# A nanobody against the strand surface of a PilZ domain

The surface covered by the nanobody on its target, a bacterial PilZ domain-containing protein, consisted mostly of β-strands, together with parts of nearby loops. All structures and outcomes described here were predicted, and none came from a binding experiment.

Target sequence: MTSHQINRREYERFAVNPGYTSAGVRVHPDETAFTREGHIYDISEGGICFELDIPVQPGETISMRVDIPSNVGDTGPGRAVFITGNVVWCDIEEPGPAKMAMVITRYDREGDKQRMIRALSGTGYQRAA

Starting nanobody (VHH): QLQLVESGGGLVQAGGSLRLSCTASGFNPIQGWFRQGPGKEREFVASIFDDDTRTYYADSVKGRFTISRDNAKNTLYLQMNSLKSEDTAVYYCAAIVVFGGFSFAIMLYWGKGTRVTVSS

The predicted pose of the binder on its target:
């Protein structure tokens, strides 16, 4: 029996303590470096809410570098998770920095999905309703 | 619970047209279409915001595809014209709920998909 998981409509979400997780973004296809920078507010398996210094319009495809902070006891330099996805919302009506949301379509490197999932159980992230 | 059901997929010749529909069982703030072609990752196609006037399109479909919706019928549409073989994919309807205030967050709801095959 072939079992396809029909897209579950509920993803576990994690609120990010302010400033705990930074991000860099590049917009496909023209940008080659992660020069747009900001911070992540909320992470789930399927989506991310964030802000950037230079906003991205909805409809664009982006790569994001998610900067996982090092814990006490981690070896090596701080770790990044690289994802690809699409910006689907940008706040144009509220004062302050532009807030954006993306849908994740791919984890770019082997192990990045598991690295992010493990990080979300740690300090600096809180499970959200 | 929010459920999304796509319809309207099928086999069509290149250059032809097809209209996809997606019915929703609840409130629909931001909606969109994504697709996944054979051996490819899911990609964005089009979105429409809750004001029904702001629409966005992937570059690969601009000028050929039109997203629209009928709120009285809770139905999202994707009109696909000038179809190319590269448009062959399973098309997924999505509802996107963004929460503001103290907790800025996104929730995503997906339909089961409808298959579009464009023959040359």
């Amino acid at each position: 029996m072939t079992s396809h998981q029909i897209n579950r409509r509920e993803y576990e979400r994690f609120a990010v303590n302010p400033g705990y997780t930074s991000a860099g973004v590049r917009v496909h296809p023209d940008e080659t470096a992660f020069t747009r920078e900001g911070h992540i507010y909320d992470i789930s398996e399927g989506g991310i809410c964030f802000e950037l210094d230079i906003p991205v319009q909805p409809g664009e495809t982006i790569s994001m570098r998610v900067d996982i902070p090092s814990n006490v006891g981690d070896t090596g330099p701080g770790r990044a998770v690289f994802i690809t996805g699409n910006v689907v919302w940008c706040d144009i009506e509220e004062p302050g920095p532009a807030k954006m949301a993306m849908v994740i379509t791919r984890y770019d490197r082997e192990g990045d999905k598991q690295r992010m999932i493990r990080a979300l159980s740690g300090t600096g992230y809180q499970r959200a309703a | 619970q929010l459920q999304l059901v796509e319809s309207g997929g099928g086999l069509v010749q290149a250059g032809g047209s097809l209209r996809l529909s997606c019915t929703a069982s609840g409130f629909n703030p931001i909606q969109g279409w994504f697709r996944q072609g054979p051996g490819k990752e899911r990609e964005f196609v089009a979105s429409i915001f809750d004001d029904d006037t702001r629409t966005y399109y992937a570059d690969s479909v601009k000028g050929r595809f039109t997203i629209s919706r009928d709120n009285a019928k809770n139905t999202l549409y994707l009109q696909m014209n000038s179809l190319k073989s590269e448009d062959t994919a399973v098309y997924y309807c999505a509802a996107i709920v963004v929460f503001g205030g103290f907790s800025f967050a996104i929730m995503l709801y997906w339909g089961k998909g409808t298959r579009v095959t464009v023959s040359s």

Residues were numbered sequentially along each chain, without an antibody scheme. In the starting model, the binder's CDR3 loop laid Phe104 among target residues including Tyr41, Trp89 and Lys99, and Ile106 against target Gly47, Ile48, Cys49 and Ala101. Binder Phe44, Phe49 and Tyr56 covered a neighbouring patch around target Pro58 and Gly59. Each design was compared with its parent, the best sequence up to that point. All mutations were in the binder.

## CDR3 beside target Gly46 and Gly47

The first design, Met107→Asp + Leu108→Val, ranked better and became the parent. Methionine had only grazed target Arg13, whereas aspartate formed a salt bridge with it. Valine kept leucine's contacts with target Gly46 and Val103. Charge pairing was a plausible source of the gain, although the mutations were not separated and other packing also changed: binder Phe34, Phe49 and Tyr56 gained contacts, while Phe104 lost target Phe50.

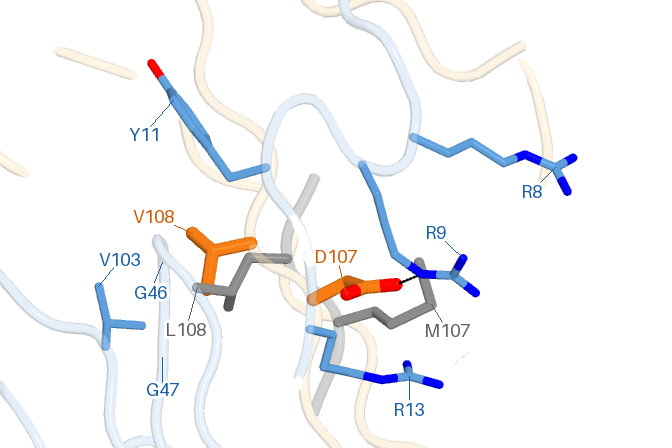
Met107→Asp + Leu108→Val, with old side chains in gray, new ones in orange and target residues, including Arg13, Gly46 and Val103, in blue. Only one of the repeated predictions is pictured each time, with dashes for its possible hydrogen bonds; the text counts only contacts that most of the models share.

Ile106→Phe + Val108→Trp ranked far worse. In the parent, Ile106 lay against the target strand containing Gly47 and made a backbone hydrogen bond to target Ser44, with Val108 packed nearby. The variant could not be placed reliably on the target, perhaps because the two rings together were too bulky for this close approach.

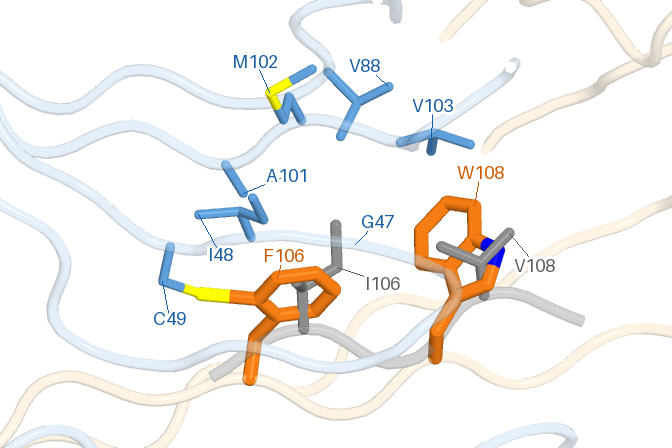
Ile106→Phe + Val108→Trp beside target Gly47, Cys49 and Val103.

Phe49→Ala + Ile106→His + Tyr109→Gln brought a large predicted loss, and no dependable binding geometry emerged. Alanine removed a ring that had covered target Pro58, Val88 and Trp89, while histidine brought polarity to the largely nonpolar site of Ile106. Either could have been costly. Tyr109 had made no persistent contact in this parent.

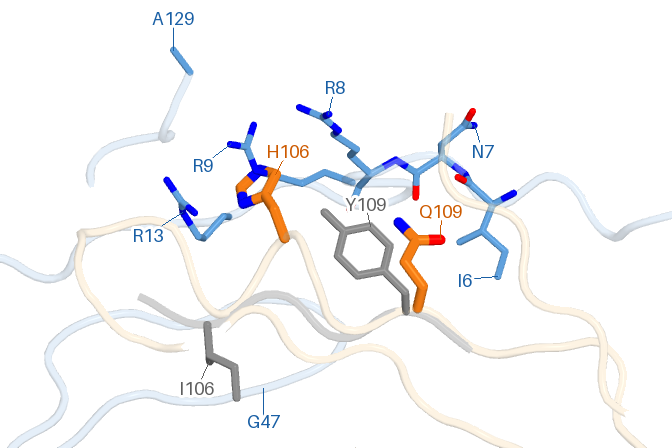
Ile106→His + Tyr109→Gln, laid onto the parent's pose, near target Arg8, Arg13 and Gly47.

## The surroundings of target Trp89 and Cys49

With Tyr56→Gly + Phe104→Gln, predicted binding was greatly reduced. Tyr56 had rested on target Pro58 and Gly59, but glycine scarcely reached the proline. Phe104 had contacted target Tyr41, Cys49, Trp89, Lys99 and Met100, of which glutamine kept only Cys49 and Lys99. The binder also shifted, and its Ile106 and Val108 lost some packing. Removing aromatic surface from separate patches probably loosened the whole interface.

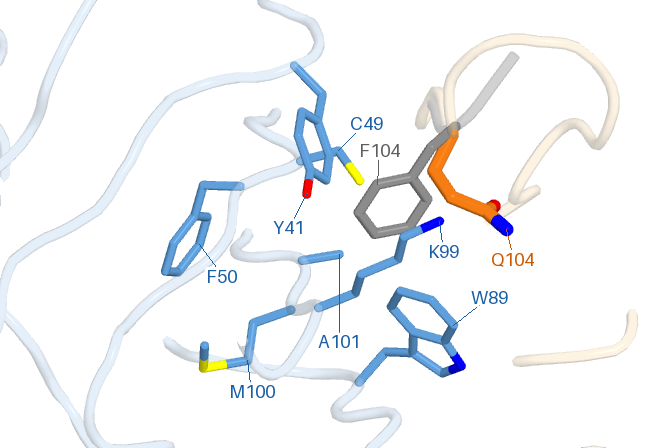
Phe104→Gln among target Tyr41, Cys49, Trp89 and Lys99.

Val98→Ile + Gly100→Thr + Ala105→Thr ranked higher and was carried forward. Isoleucine kept valine's contact with target Trp89, and Thr100 reached the same indole, where glycine had made no lasting contact. Thr105 stayed against target Asp42 but lost alanine's contact with target Arg13, which now formed a backbone hydrogen bond with binder Ile106. Fuller burial of the tryptophan may have helped, but no single mutation could be credited.

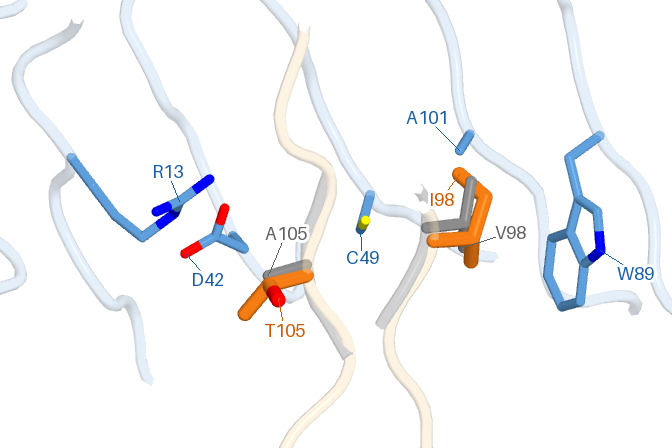
Val98→Ile + Ala105→Thr with target Arg13, Asp42 and Trp89.

Against this new parent, Phe104→Met + Tyr109→Asn ranked lower. Methionine reached the same target residues as phenylalanine, although a flexible chain may have fitted them less well than a flat ring. Asparagine gave up the contact that Tyr109 had by then made with target Arg8, offering another possible explanation.

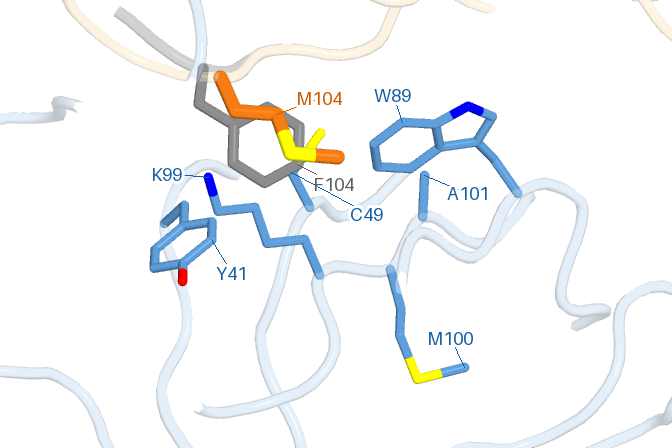
Phe104→Met, with the parent laid onto the new pose, among target Tyr41, Trp89 and Lys99.

Phe99→Ser + Ile106→Val left predicted binding essentially unchanged, and the parent was retained. Neither side chain at binder position 99 engaged the target consistently. Valine preserved isoleucine's packing and the backbone hydrogen bond to target Arg13, adding another to Ser44. A slightly smaller β-branched side chain therefore appeared sufficient here.

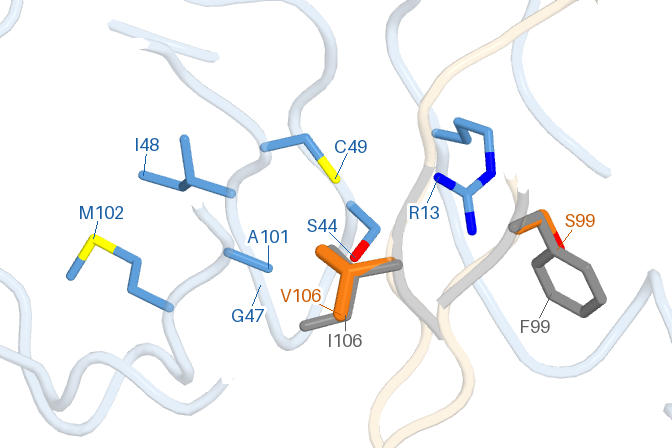
Phe99→Ser + Ile106→Val with target Arg13, Ser44 and Cys49.

Phe99→Gln + Phe104→Tyr ranked level with the parent and was not kept. Binder position 99 again had no steady partner. Tyrosine retained target Tyr41, Cys49 and Lys99 and hydrogen-bonded to the lysine, but lost Trp89 and Met100. Nearby, binder Ile106 gained a backbone hydrogen bond to target Asp42 and lost contact with Ala101. The new polar interactions may have offset the lost packing.

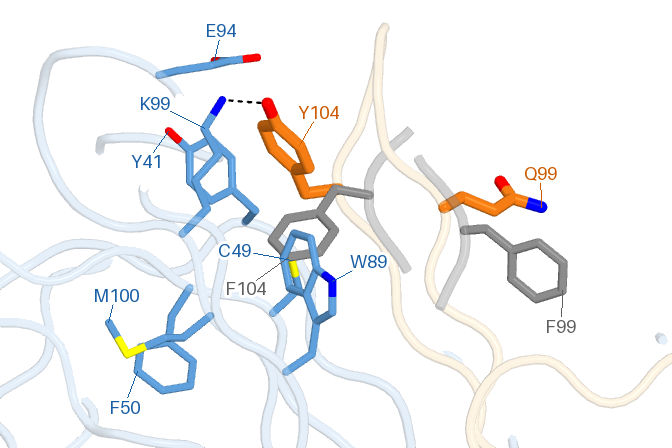
Phe99→Gln + Phe104→Tyr with target Tyr41, Trp89 and Lys99.

## Target Val88, Val103 and the interface rim

Ile96→Glu + Phe104→Leu ranked far lower. Glutamate still lay against target Val88 and Val103, as isoleucine had, but placing a carboxylate between valines probably carried a desolvation penalty. Leucine kept target Tyr41, Cys49 and Trp89 while losing Lys99 and Met100. Much of the contact pattern thus survived, showing that proximity alone was a poor guide to chemical fit.

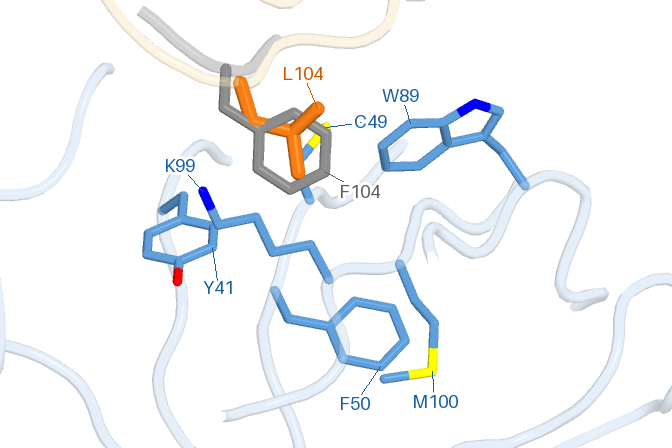
Phe104→Leu among target Tyr41, Trp89, Lys99 and Met100.

For Ile98→Val + Val108→Asp, the predicted loss was large, and the binder's position became uncertain. Valine at position 98 had already packed against target Trp89 in earlier parents. Suspicion therefore fell mainly on aspartate, which introduced a charge where Val108 had met the nonpolar surface of target Gly46 and Val103.

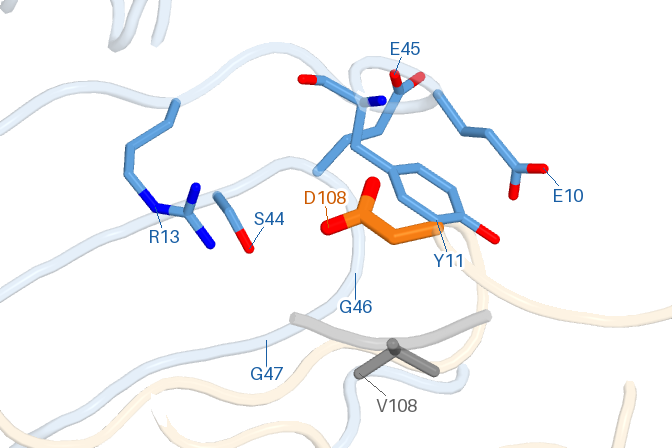
Val108→Asp, laid onto the parent's pose, near target Glu45, Gly46 and Gly47.

Ile30→Asp + Phe49→Tyr + Ile106→Val made no appreciable difference to the ranking, so the parent stayed. Aspartate only brushed target Trp89, against which Ile30 had packed. Tyr49 kept that tryptophan but exchanged contacts with target Pro58 and Val88 for a hydrogen bond to the backbone of target Cys90. Val106 again preserved the packing, with its backbone bond moving from target Arg13 to Ser44. This edge of the site seemed to tolerate some polarity.

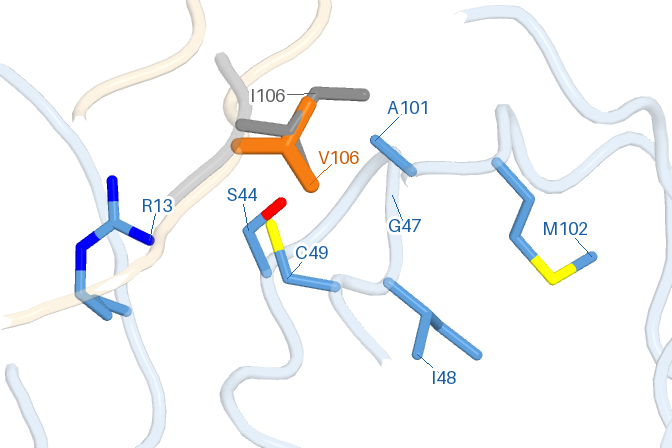
Ile106→Val beside target Arg13, Ser44 and Ile48.

Ile98→Thr + Val108→Thr + Tyr109→Gly sharply reduced predicted binding and gave no trustworthy model of the complex. The parent's side chains had covered target Trp89, Gly46 with Val103, and Arg8, respectively. Threonine preserved β-branching but brought a hydroxyl to each hydrophobic site, while glycine removed a ring and may have loosened the loop. These effects could not be separated.

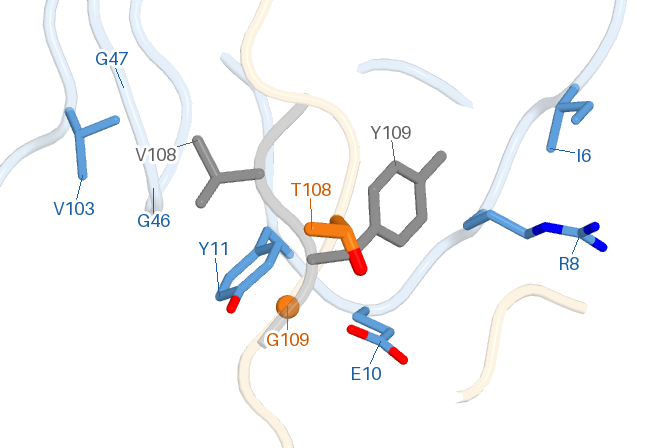
Val108→Thr + Tyr109→Gly, laid onto the parent's pose, near target Arg8, Gly46 and Val103.

## CDR1 and the central strand contacts

Pro29→Phe + Gln31→Met improved predicted binding, and the design became the parent. Neither CDR1 position contacted the target steadily before or after mutation, so the contacts did not explain the gain. An indirect effect on loop shape was possible.

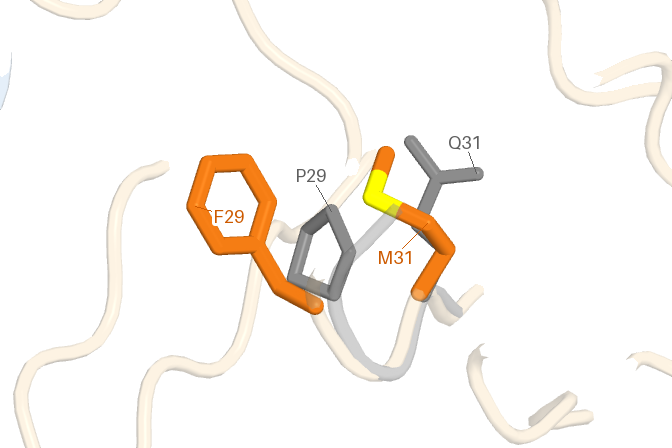
Pro29→Phe + Gln31→Met, with no target residue close enough to be drawn.

Ile96→Asn + Val108→Ile ranked far worse than that parent, with no reliable placement on the target. Ile96 had covered target Val88 and Val103, and Val108 had met Gly46 and Val103. Because the starting design had accommodated leucine at 108, the polar amide at 96 seemed the likelier cause, although isoleucine's different branching might also have mattered.

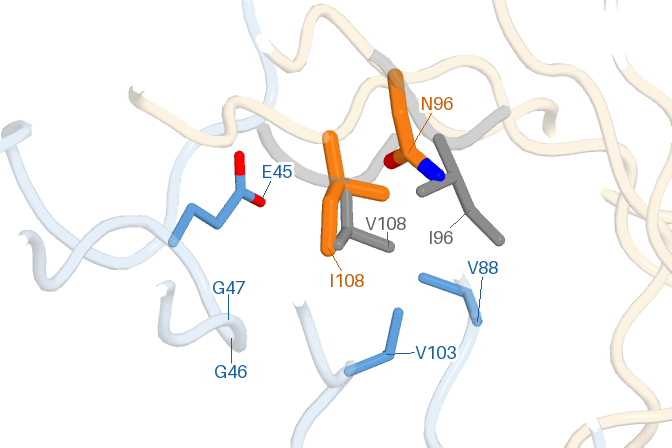
Ile96→Asn + Val108→Ile with target Gly46, Val88 and Val103.

Phe49→Glu + Ile106→Phe produced a predicted loss. Glutamate gave up the contacts of Phe49 with target Pro58 and Trp89. Phe106 retained isoleucine's packing partners but lost the backbone hydrogen bonds to target Arg13 and Ser44. The binder shifted, and the salt bridge between its Asp107 and target Arg13 disappeared. A ring could thus occupy position 106, though possibly at the expense of the backbone's close approach.

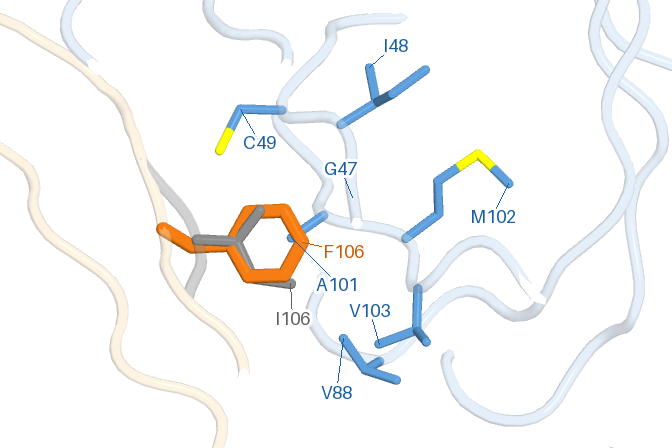
Ile106→Phe against target Gly47, Ile48, Cys49 and Ala101.

## The whole interface

The best design overall carried Pro29→Phe + Gln31→Met + Val98→Ile + Gly100→Thr + Ala105→Thr + Met107→Asp + Leu108→Val. It ranked far better than the starting nanobody, and its interface was predicted with confidence.

Final nanobody: QLQLVESGGGLVQAGGSLRLSCTASGFNFIMGWFRQGPGKEREFVASIFDDDTRTYYADSVKGRFTISRDNAKNTLYLQMNSLKSEDTAVYYCAAIVIFTGFSFTIDVYWGKGTRVTVSS

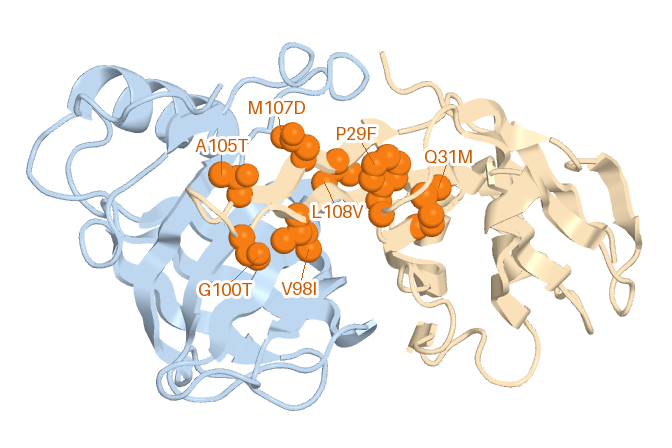
The final complex, with the target in pale blue, the binder in pale orange and side chains that differ from the start as orange spheres.

The predictions favored a hydrophobic CDR3 face with charge pairing at its edge. On the binder, this meant an aromatic ring at 104 beside target Tyr41 and Lys99, isoleucine or valine at 106 against the target's Gly47 strand, and aliphatic side chains at 96 and 108 around target Val103. Binder Phe49, Ile98 and Thr100 helped cover target Trp89, while binder Asp107 paired with target Arg8 and Arg13 in the final model. Binder positions 30 and 99 tolerated polar residues. Although every mutation was tested in combination, the predictions consistently disfavored designs with polar or charged groups at 96 or 108, a ring at 106, or the loss of an aromatic side chain at 49, 104 or 109.